The target is a rhodanese-related sulfurtransferase from Desulfocurvibacter africanus, possibly just one domain of it.

Target sequence: MVKTEYEGEFGETINRPMTDPRNIQEMDAGVLFNRVGEVTILDVREKGDYAAEPSMIEGAIRVDPDNLSWLDGYSKNTLYVLYCKHPNCDTSRRIAGQMRARGFNNVQILRGGIDAWAKAGHPMSSEQ

Starting minibinder: SEDEEIYKEAREAFRELQRMIRNGASPERAKEKLREFLERFREALGISEEEIDELVNSPEGPEEFLRVMLRALRGMRRRLERREEAAQ

Structure prediction before any mutation:
Amino acid sequence: MVKTEYEGEFGETINRPMTDPRNIQEMDAGVLFNRVGEVTILDVREKGDYAAEPSMIEGAIRVDPDNLSWLDGYSKNTLYVLYCKHPNCDTSRRIAGQMRARGFNNVQILRGGIDAWAKAGHPMSSEQ
Amino acid sequence: SEDEEIYKEAREAFRELQRMIRNGASPERAKEKLREFLERFREALGISEEEIDELVNSPEGPEEFLRVMLRALRGMRRRLERREEAAQ
């Protein structure tokens, strides 16, 4: 039996390095909606995307996608779900990989980004 | 309504902690803010002082205190919605 760090969503065994962004599990918007308050949601959109539409997933924390010093003191035992703008945006995968490299082993990304959340009609908010 | 105003105030308190954490608030400051929130909204939340102590003493990271507050806020909304339905 090959040892794995996690099992894929369809039951397959995934055997990749912990820091490989392809090892990052994805979560559907509907699943995330039902788990708000149980996970930490991080808005890691690039600054231009955030500035253009500063509405956020309700309950999310907006963080600096270019400097991860905000991670100092965050719990490594928490499940984090990161999101960026689009299904094809790489920022959330990159940051999830960087978090894993720092010992944050419970990191997933929102499938389809905030666009999928908004399309599903789930709650949005702004910090302002 | 009075319930809507209470919920709006609770959401504002949540956003304040959210900003504090974004700005690097220590776990100790986040804990203080969570306790203030739970005490201020205790009746709307339906919790006891003993439950407040349990809720504020288990988290360690600043983001964990925010997550507890968010869960409480969602519970408050459900309680207020049930009260509104029962009154119809």

Every structure and binding effect described here is a computational prediction, not a measurement.

## Variant 1

Changing the binder by Q18M/R22A would impair recognition of the target. True?

Prediction: True, recognition would be badly impaired. On the binder's first helix, Q18 hydrogen-bonds to the target's A60 backbone, while R22 lies against target R62 and forms a salt bridge with E127. Neither replacement can make those polar bonds, and no reliable complex emerges. Either change could be responsible.

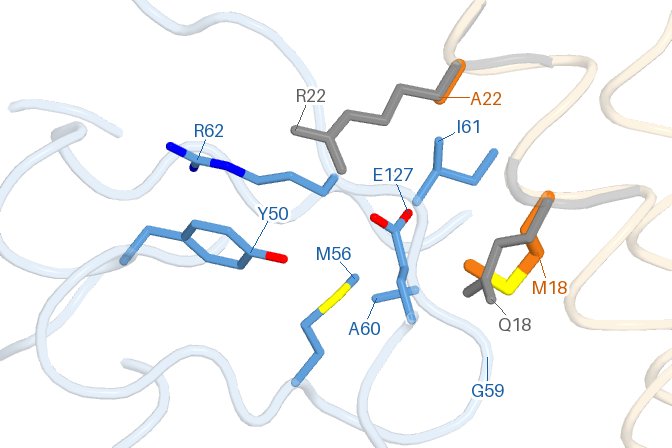
Q18M/R22A on the earlier pose near target A60, R62 and E127, with old side chains gray, new ones orange and target residues blue. Here and below, any dashes link polar atoms that lie close in one sampled model; the discussion ignores those that don't recur across predictions.

## Variant 2

Judge the L66K variant: does binding to the target drop?

Prediction: Yes, it drops sharply. L66, on the binder's fourth helix, rests against target I61. With lysine there, the binder finds no convincing placement, probably because a charge suits this hydrophobic contact poorly.

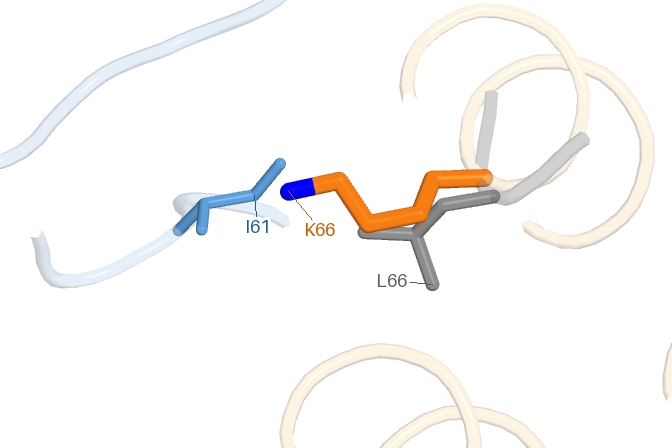
L66K on the earlier pose, beside target I61.

## Variant 3

Does R19E/E64D/L66F/L70V weaken or strengthen the binder's association with the target?

Prediction: It weakens it greatly. The changes affect R19's hydrogen bond to the target's E127 backbone, E64's contact with S75, L66's with I61, and L70's with V36, G37 and G59. No dependable complex remains to show which matters most.

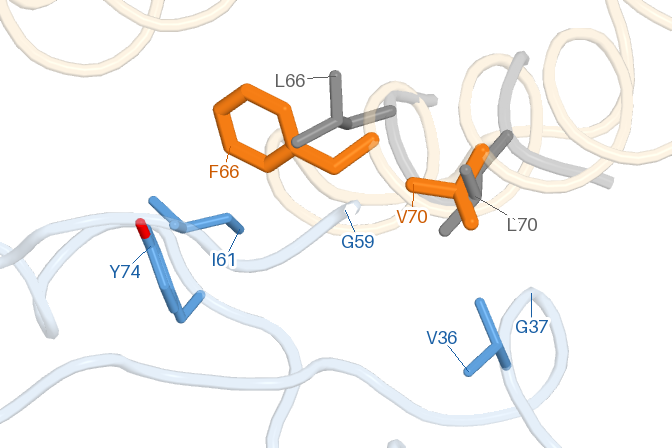
L66F and L70V near target V36, G37, G59 and I61.

## Variant 4

Would R15E be preferred over the best design so far for engaging the target?

Prediction: No; neither binds better. R15, on the first helix, only grazes target S126. Glutamate makes no lasting contact, and binder L70 slips off target G37. This edge position seems to contribute little here, and the starting design stays.

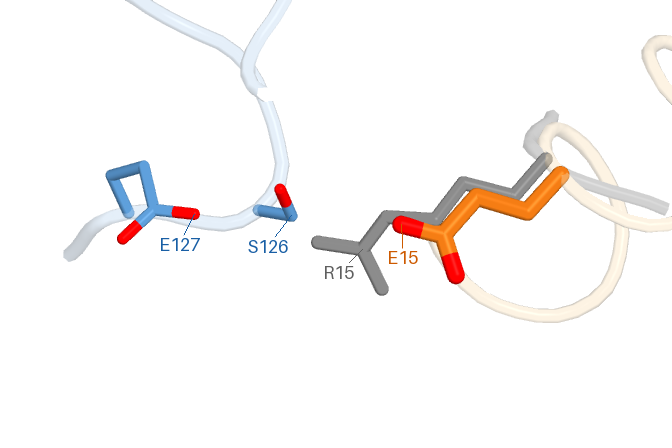
R15E near target S126 and E127.

## Variant 5

R15N/E63K/E64V/R71K would impair recognition of the target. True?

Prediction: True, and severely, with no credible complex. Binder E63 normally nestles against target T40 and Y74 and hydrogen-bonds to Y80 and the S75 backbone. Lysine cannot accept those bonds, making it a suspect. However, the contacts of R15 with target S126, E64 with S75 and R71 with G37 are also at stake.

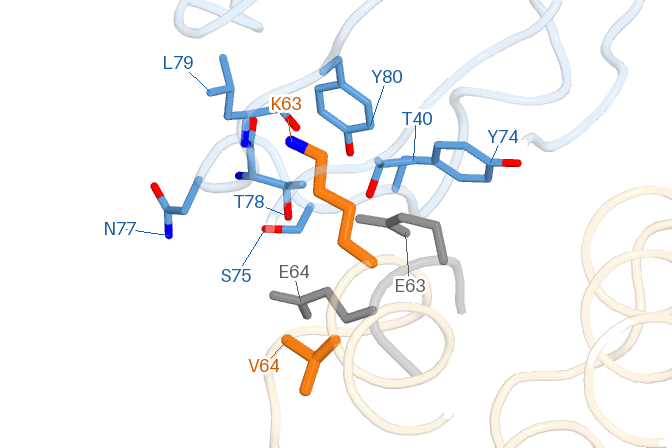
E63K and E64V on the earlier pose, near target T40, Y74, S75 and Y80.

## Variant 6

Judge R71K/R74K: does binding to the target drop?

Prediction: No, it climbs. On the fourth helix, position 71 trades a hydrogen bond to the target's G37 backbone for a salt bridge with E38. Position 74 shifts its backbone hydrogen bond from target F33 to V36. Binder R67 loses its bonds to target T40 and T78, but the shorter lysines may fit this loop well enough to compensate. Both are carried forward.

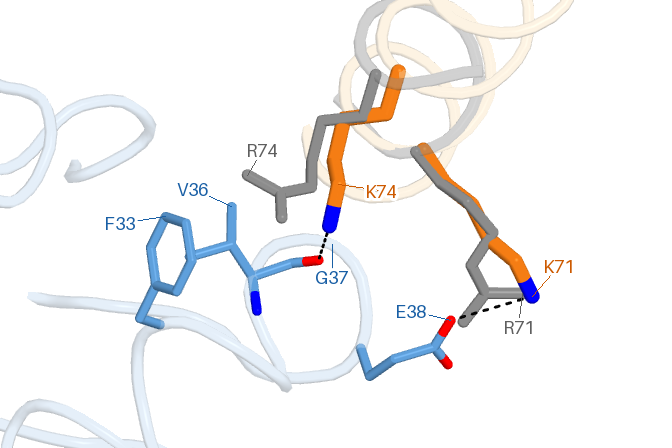
R71K/R74K beside target F33, V36, G37 and E38.

## Variant 7

Does R15L/E63G weaken or strengthen the association?

Prediction: It weakens it drastically, leaving the binder's placement uncertain. R15 only brushes target S126 and Q128, whereas glycine removes the whole side chain that E63 sets among target T40, Y74, S75 and Y80. Glycine also tends to destabilize helices, so E63G is the likelier cause.

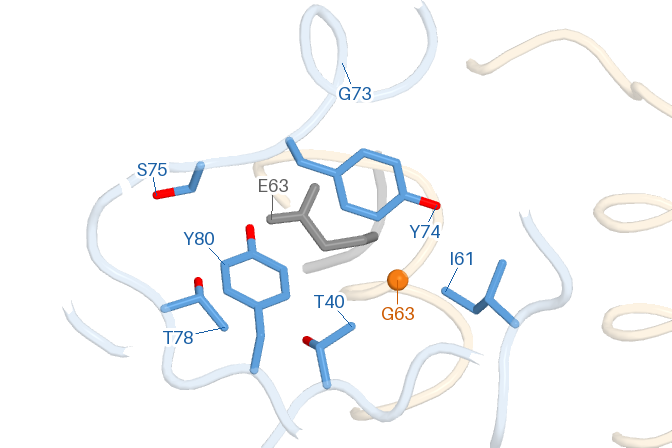
E63G near target T40, Y74, S75 and Y80.

## Variant 8

Would R22M be preferred over the best design so far?

Prediction: Yes, it binds better. Methionine gives up the salt bridge with target E127 but still lies along target R62. A long, neutral side chain plausibly keeps that contact without putting two positive charges together. M22 joins K71 and K74 in the best design so far.

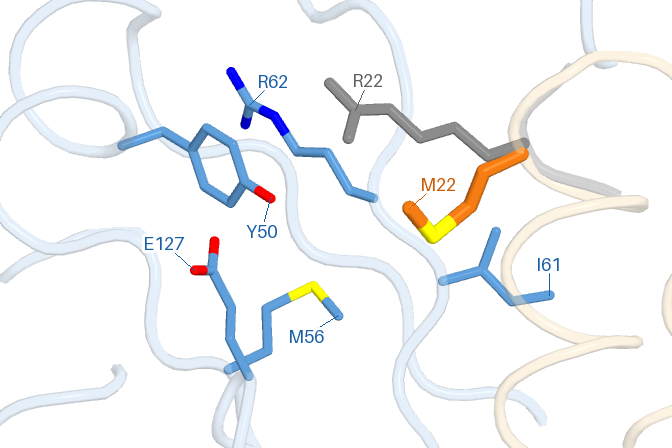
R22M near target R62 and E127.

## Variant 9

F14M/E63D/L70I/K74I would impair recognition of the target. True?

Prediction: True, recognition would be impaired. M14 loses phenylalanine's contact with target G59. The shorter D63 keeps the S75 backbone bond but loses T40 and Y80. I70 leaves target V36 and G37 for I61, while I74 swaps backbone bonds to N34 and V36 for contact with E58 and G59. Binder P62 also leaves target Y74. No single change can be blamed.

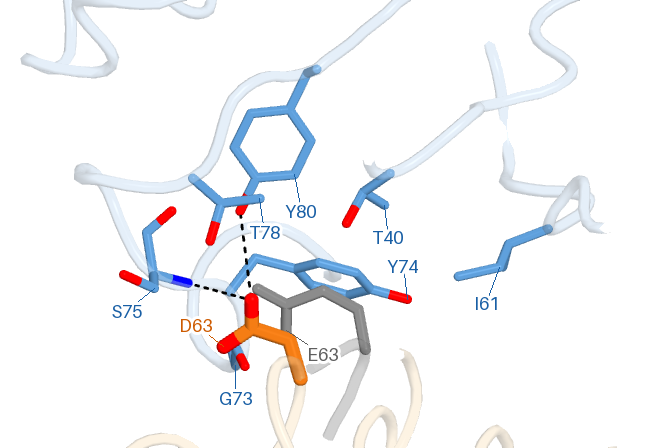
E63D among target T40, Y74, S75 and Y80.

## Variant 10

Judge Y7F/E63D: does binding to the target drop?

Prediction: Yes, it drops steeply. Binder position 7 loses a faint contact with target E58. D63 no longer reaches target T40, though it keeps its hydrogen bonds to S75 and Y80. Glutamate's extra length may matter, but these modest differences do not explain so large a fall.

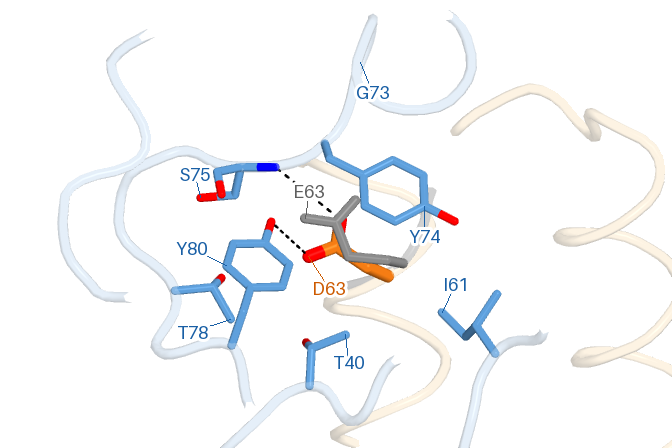
E63D near target T40, S75 and Y80.

## Variant 11

Does Q18R weaken or strengthen the association?

Prediction: It does neither. Arginine preserves the hydrogen bond to the target's A60 backbone, touches M56 and bonds to S125. Meanwhile binder I21 loses target I61, so gains and losses may cancel. Q18 stays.

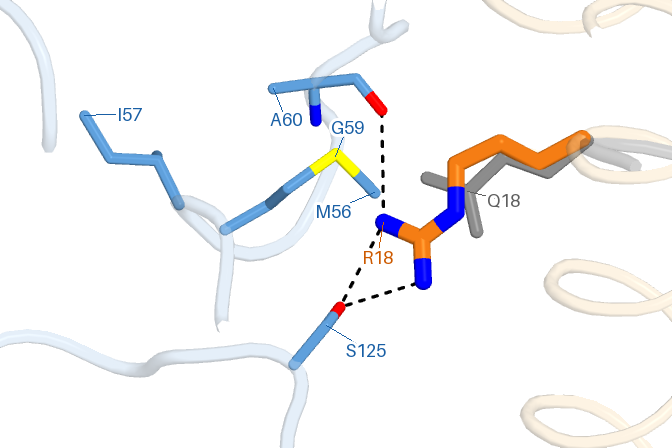
Q18R near target M56, A60 and S125.

## Variant 12

Would A30L be preferred over the best design so far?

Prediction: No, the best design so far binds better. Position 30, on the binder's second helix, makes no lasting target contact with either residue. Elsewhere, binder E63 and R67 gain hydrogen bonds to target T78 and T40, respectively, while L70 loses target G59 and K71 loses G37. The larger leucine may nudge the binder's helices.

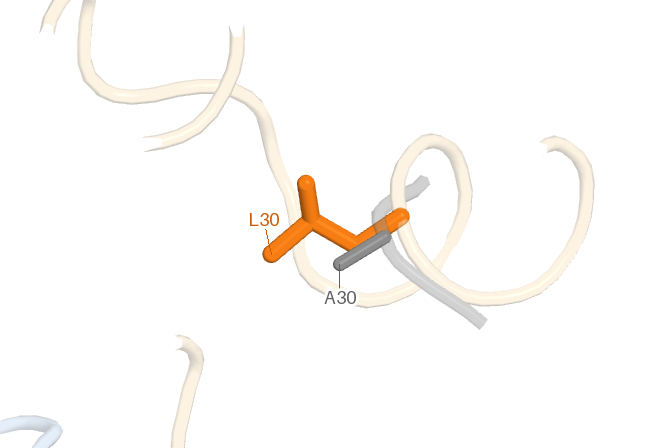
A30L, with no target residue close enough to draw.

## Variant 13

E9Q/M22Q/E54R/L70M would impair recognition of the target. True?

Prediction: Not true; recognition would improve. Q22 stays against target R62 and adds a hydrogen bond to its backbone. The flexible M70 keeps leucine's contacts with target V36, G37 and G59 and also reaches E58. Binder R15 gains a bond to the target's S126 backbone, and binder R77 a salt bridge with E58. Positions 9 and 54 stay clear of the target. The credit cannot be divided, and all four changes are carried forward.

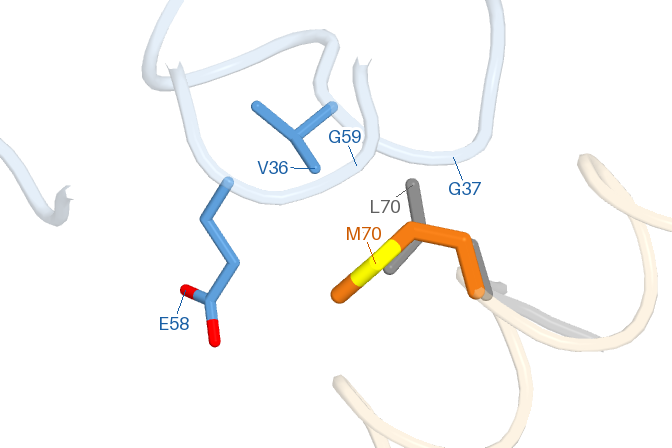
L70M against target V36, G37, E58 and G59.

## Variant 14

Judge L66F: does binding to the target drop?

Prediction: Yes, it drops a long way. Phenylalanine still meets target I61, and binder R77 gains contact with F33. On the first helix, however, I21 loses target I61, and R15 and Q22 lose their bonds to the S126 and R62 backbones. The bulky ring probably pushes that helix out of position.

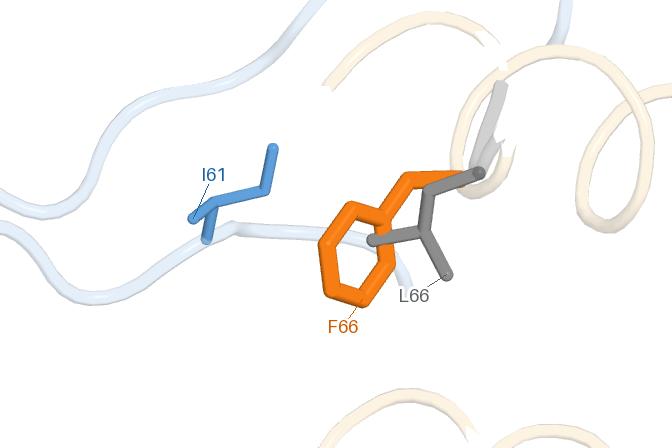
L66F beside target I61.

## Variant 15

Does E63K/R77N weaken or strengthen the association?

Prediction: It weakens it greatly. The binder docks differently, with K63 touching target G37 instead of T40, Y74, S75 and Y80. N77 loses the salt bridge with target E58. Charge reversal at 63 plausibly drives the move, though it is not tested alone.

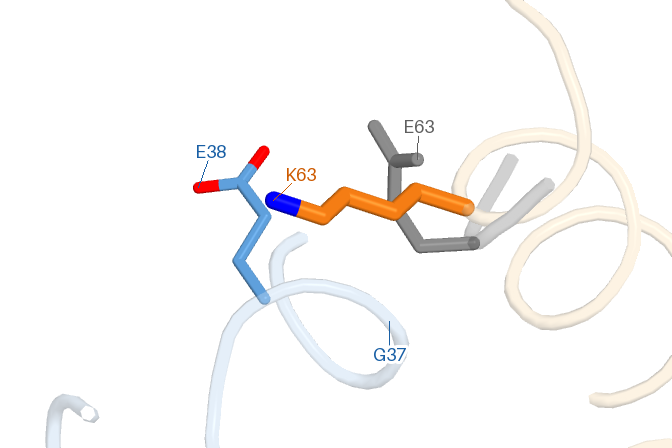
E63K near target G37 and E38, with the old binder laid onto the variant's pose.

## Variant 16

Would P59A/L66F be preferred over the best design so far?

Prediction: No, the best design so far binds far better. P59 lies in a binder loop with no stable target contact, while L66 meets target I61. The variant yields no trustworthy complex. L66F alone already carries a large predicted penalty, so P59A's effect is unclear.

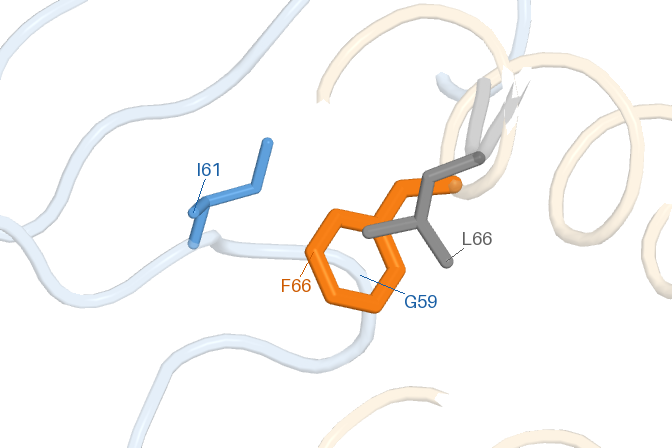
L66F near target G59 and I61.

## Variant 17

R11K/Q22M/K71N/R77A would impair recognition of the target. True?

Prediction: True, and by a wide margin. Position 11 skims target E58 either way. M22 loses the bond to the target's R62 backbone, and N71 and A77 forfeit the salt bridges with E38 and E58. Binder R15 and M70 also lose their holds on target S126 and E58. Methionine at 22 fares well earlier, so the lost salt bridges are stronger suspects.

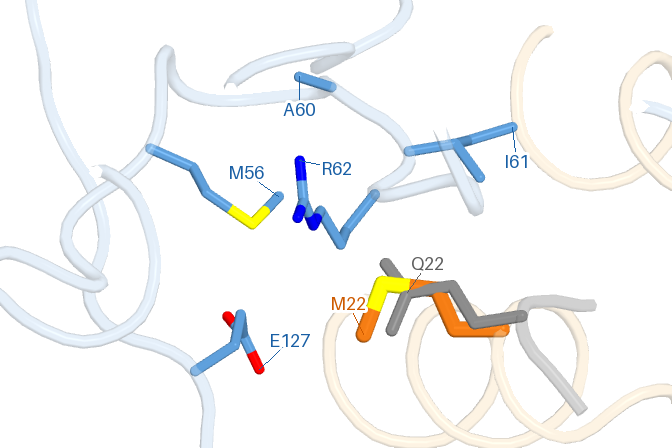
Q22M near target A60, I61, R62 and E127.

## Variant 18

Judge Y7L/E63N/E64D/R67Q: does binding to the target drop?

Prediction: Yes, it drops heavily, with no well-defined complex. Y7 hardly reaches target E58, but the others form a patch: E63 bonds to target S75 and Y80, E64 bonds to T78, and R67 lies along G37, E38 and V39. Shortening them together probably undermines that patch.

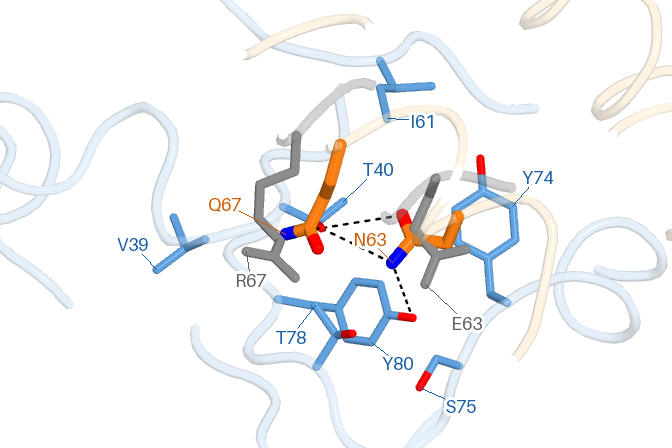
E63N and R67Q near target V39, T40, S75 and Y80.

## Variant 19

Does A30L, now added to variant 13, weaken or strengthen the association?

Prediction: It weakens it. L30 stays away from the target. Binder E63 and R67 gain hydrogen bonds around target T40 and T78, but R15 loses its bond to S126, E64 leaves S75 and M70 leaves E58. The effect again seems indirect.

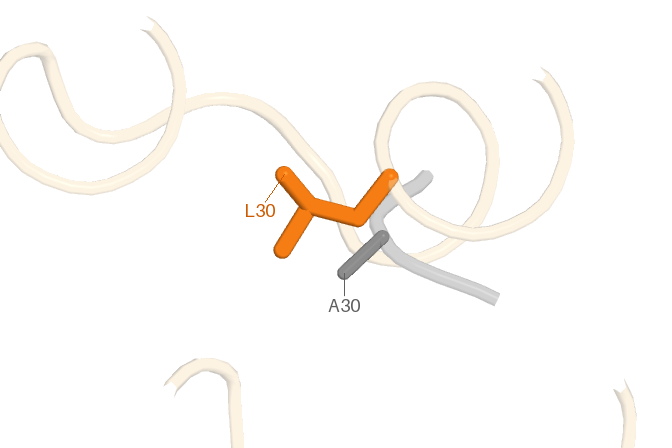
A30L, with no target residue in drawing range.

## What the predictions favor

The best design overall is variant 13, which carries E9Q/R22Q/E54R/L70M/R71K/R74K. It is predicted to bind far better than the start, with a confidently modelled interface.

Final sequence: SEDEEIYKQAREAFRELQRMIQNGASPERAKEKLREFLERFREALGISEEEIDRLVNSPEGPEEFLRVMMKALKGMRRRLERREEAAQ

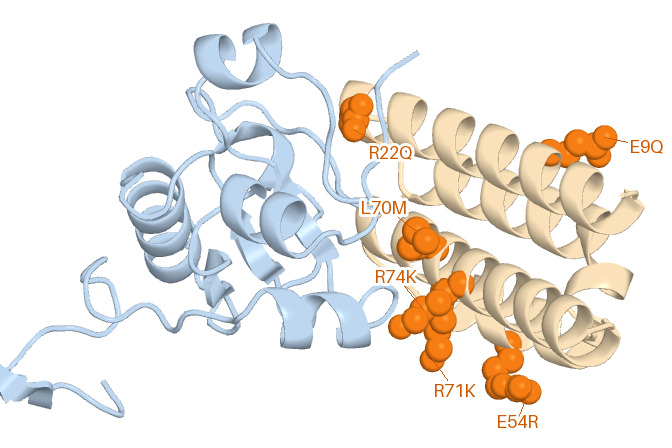
The final complex, with the target pale blue, the binder pale orange and side chains that differ from the start as orange spheres.

The binder's first and fourth helices carry the interface, mostly against target loops. On the fourth, the predictions favor glutamate at 63, long enough to reach target T40 while bonding to S75 and Y80, and leucine at 66 against target I61. The favored design also sets a flexible methionine at 70 across target V36, G37, E58 and G59. Positive side chains line the rim, with K71 paired to target E38, R77 to E58, and K74 bonded to the N34 and V36 backbones, though none is tested alone.

On the first helix, the predictions favor a long, neutral residue at 22 beside target R62. The best design retains a hydrogen-bond donor at 18 for the target's A60 backbone, and hydrophobic F14 and I21 against target G59 and I61.

They disfavor lysine or phenylalanine at binder position 66, and leucine at 30 despite its distance from the target. Every variant that replaces E63 or strips R77 of its charge is also predicted to bind worse, although always alongside other changes.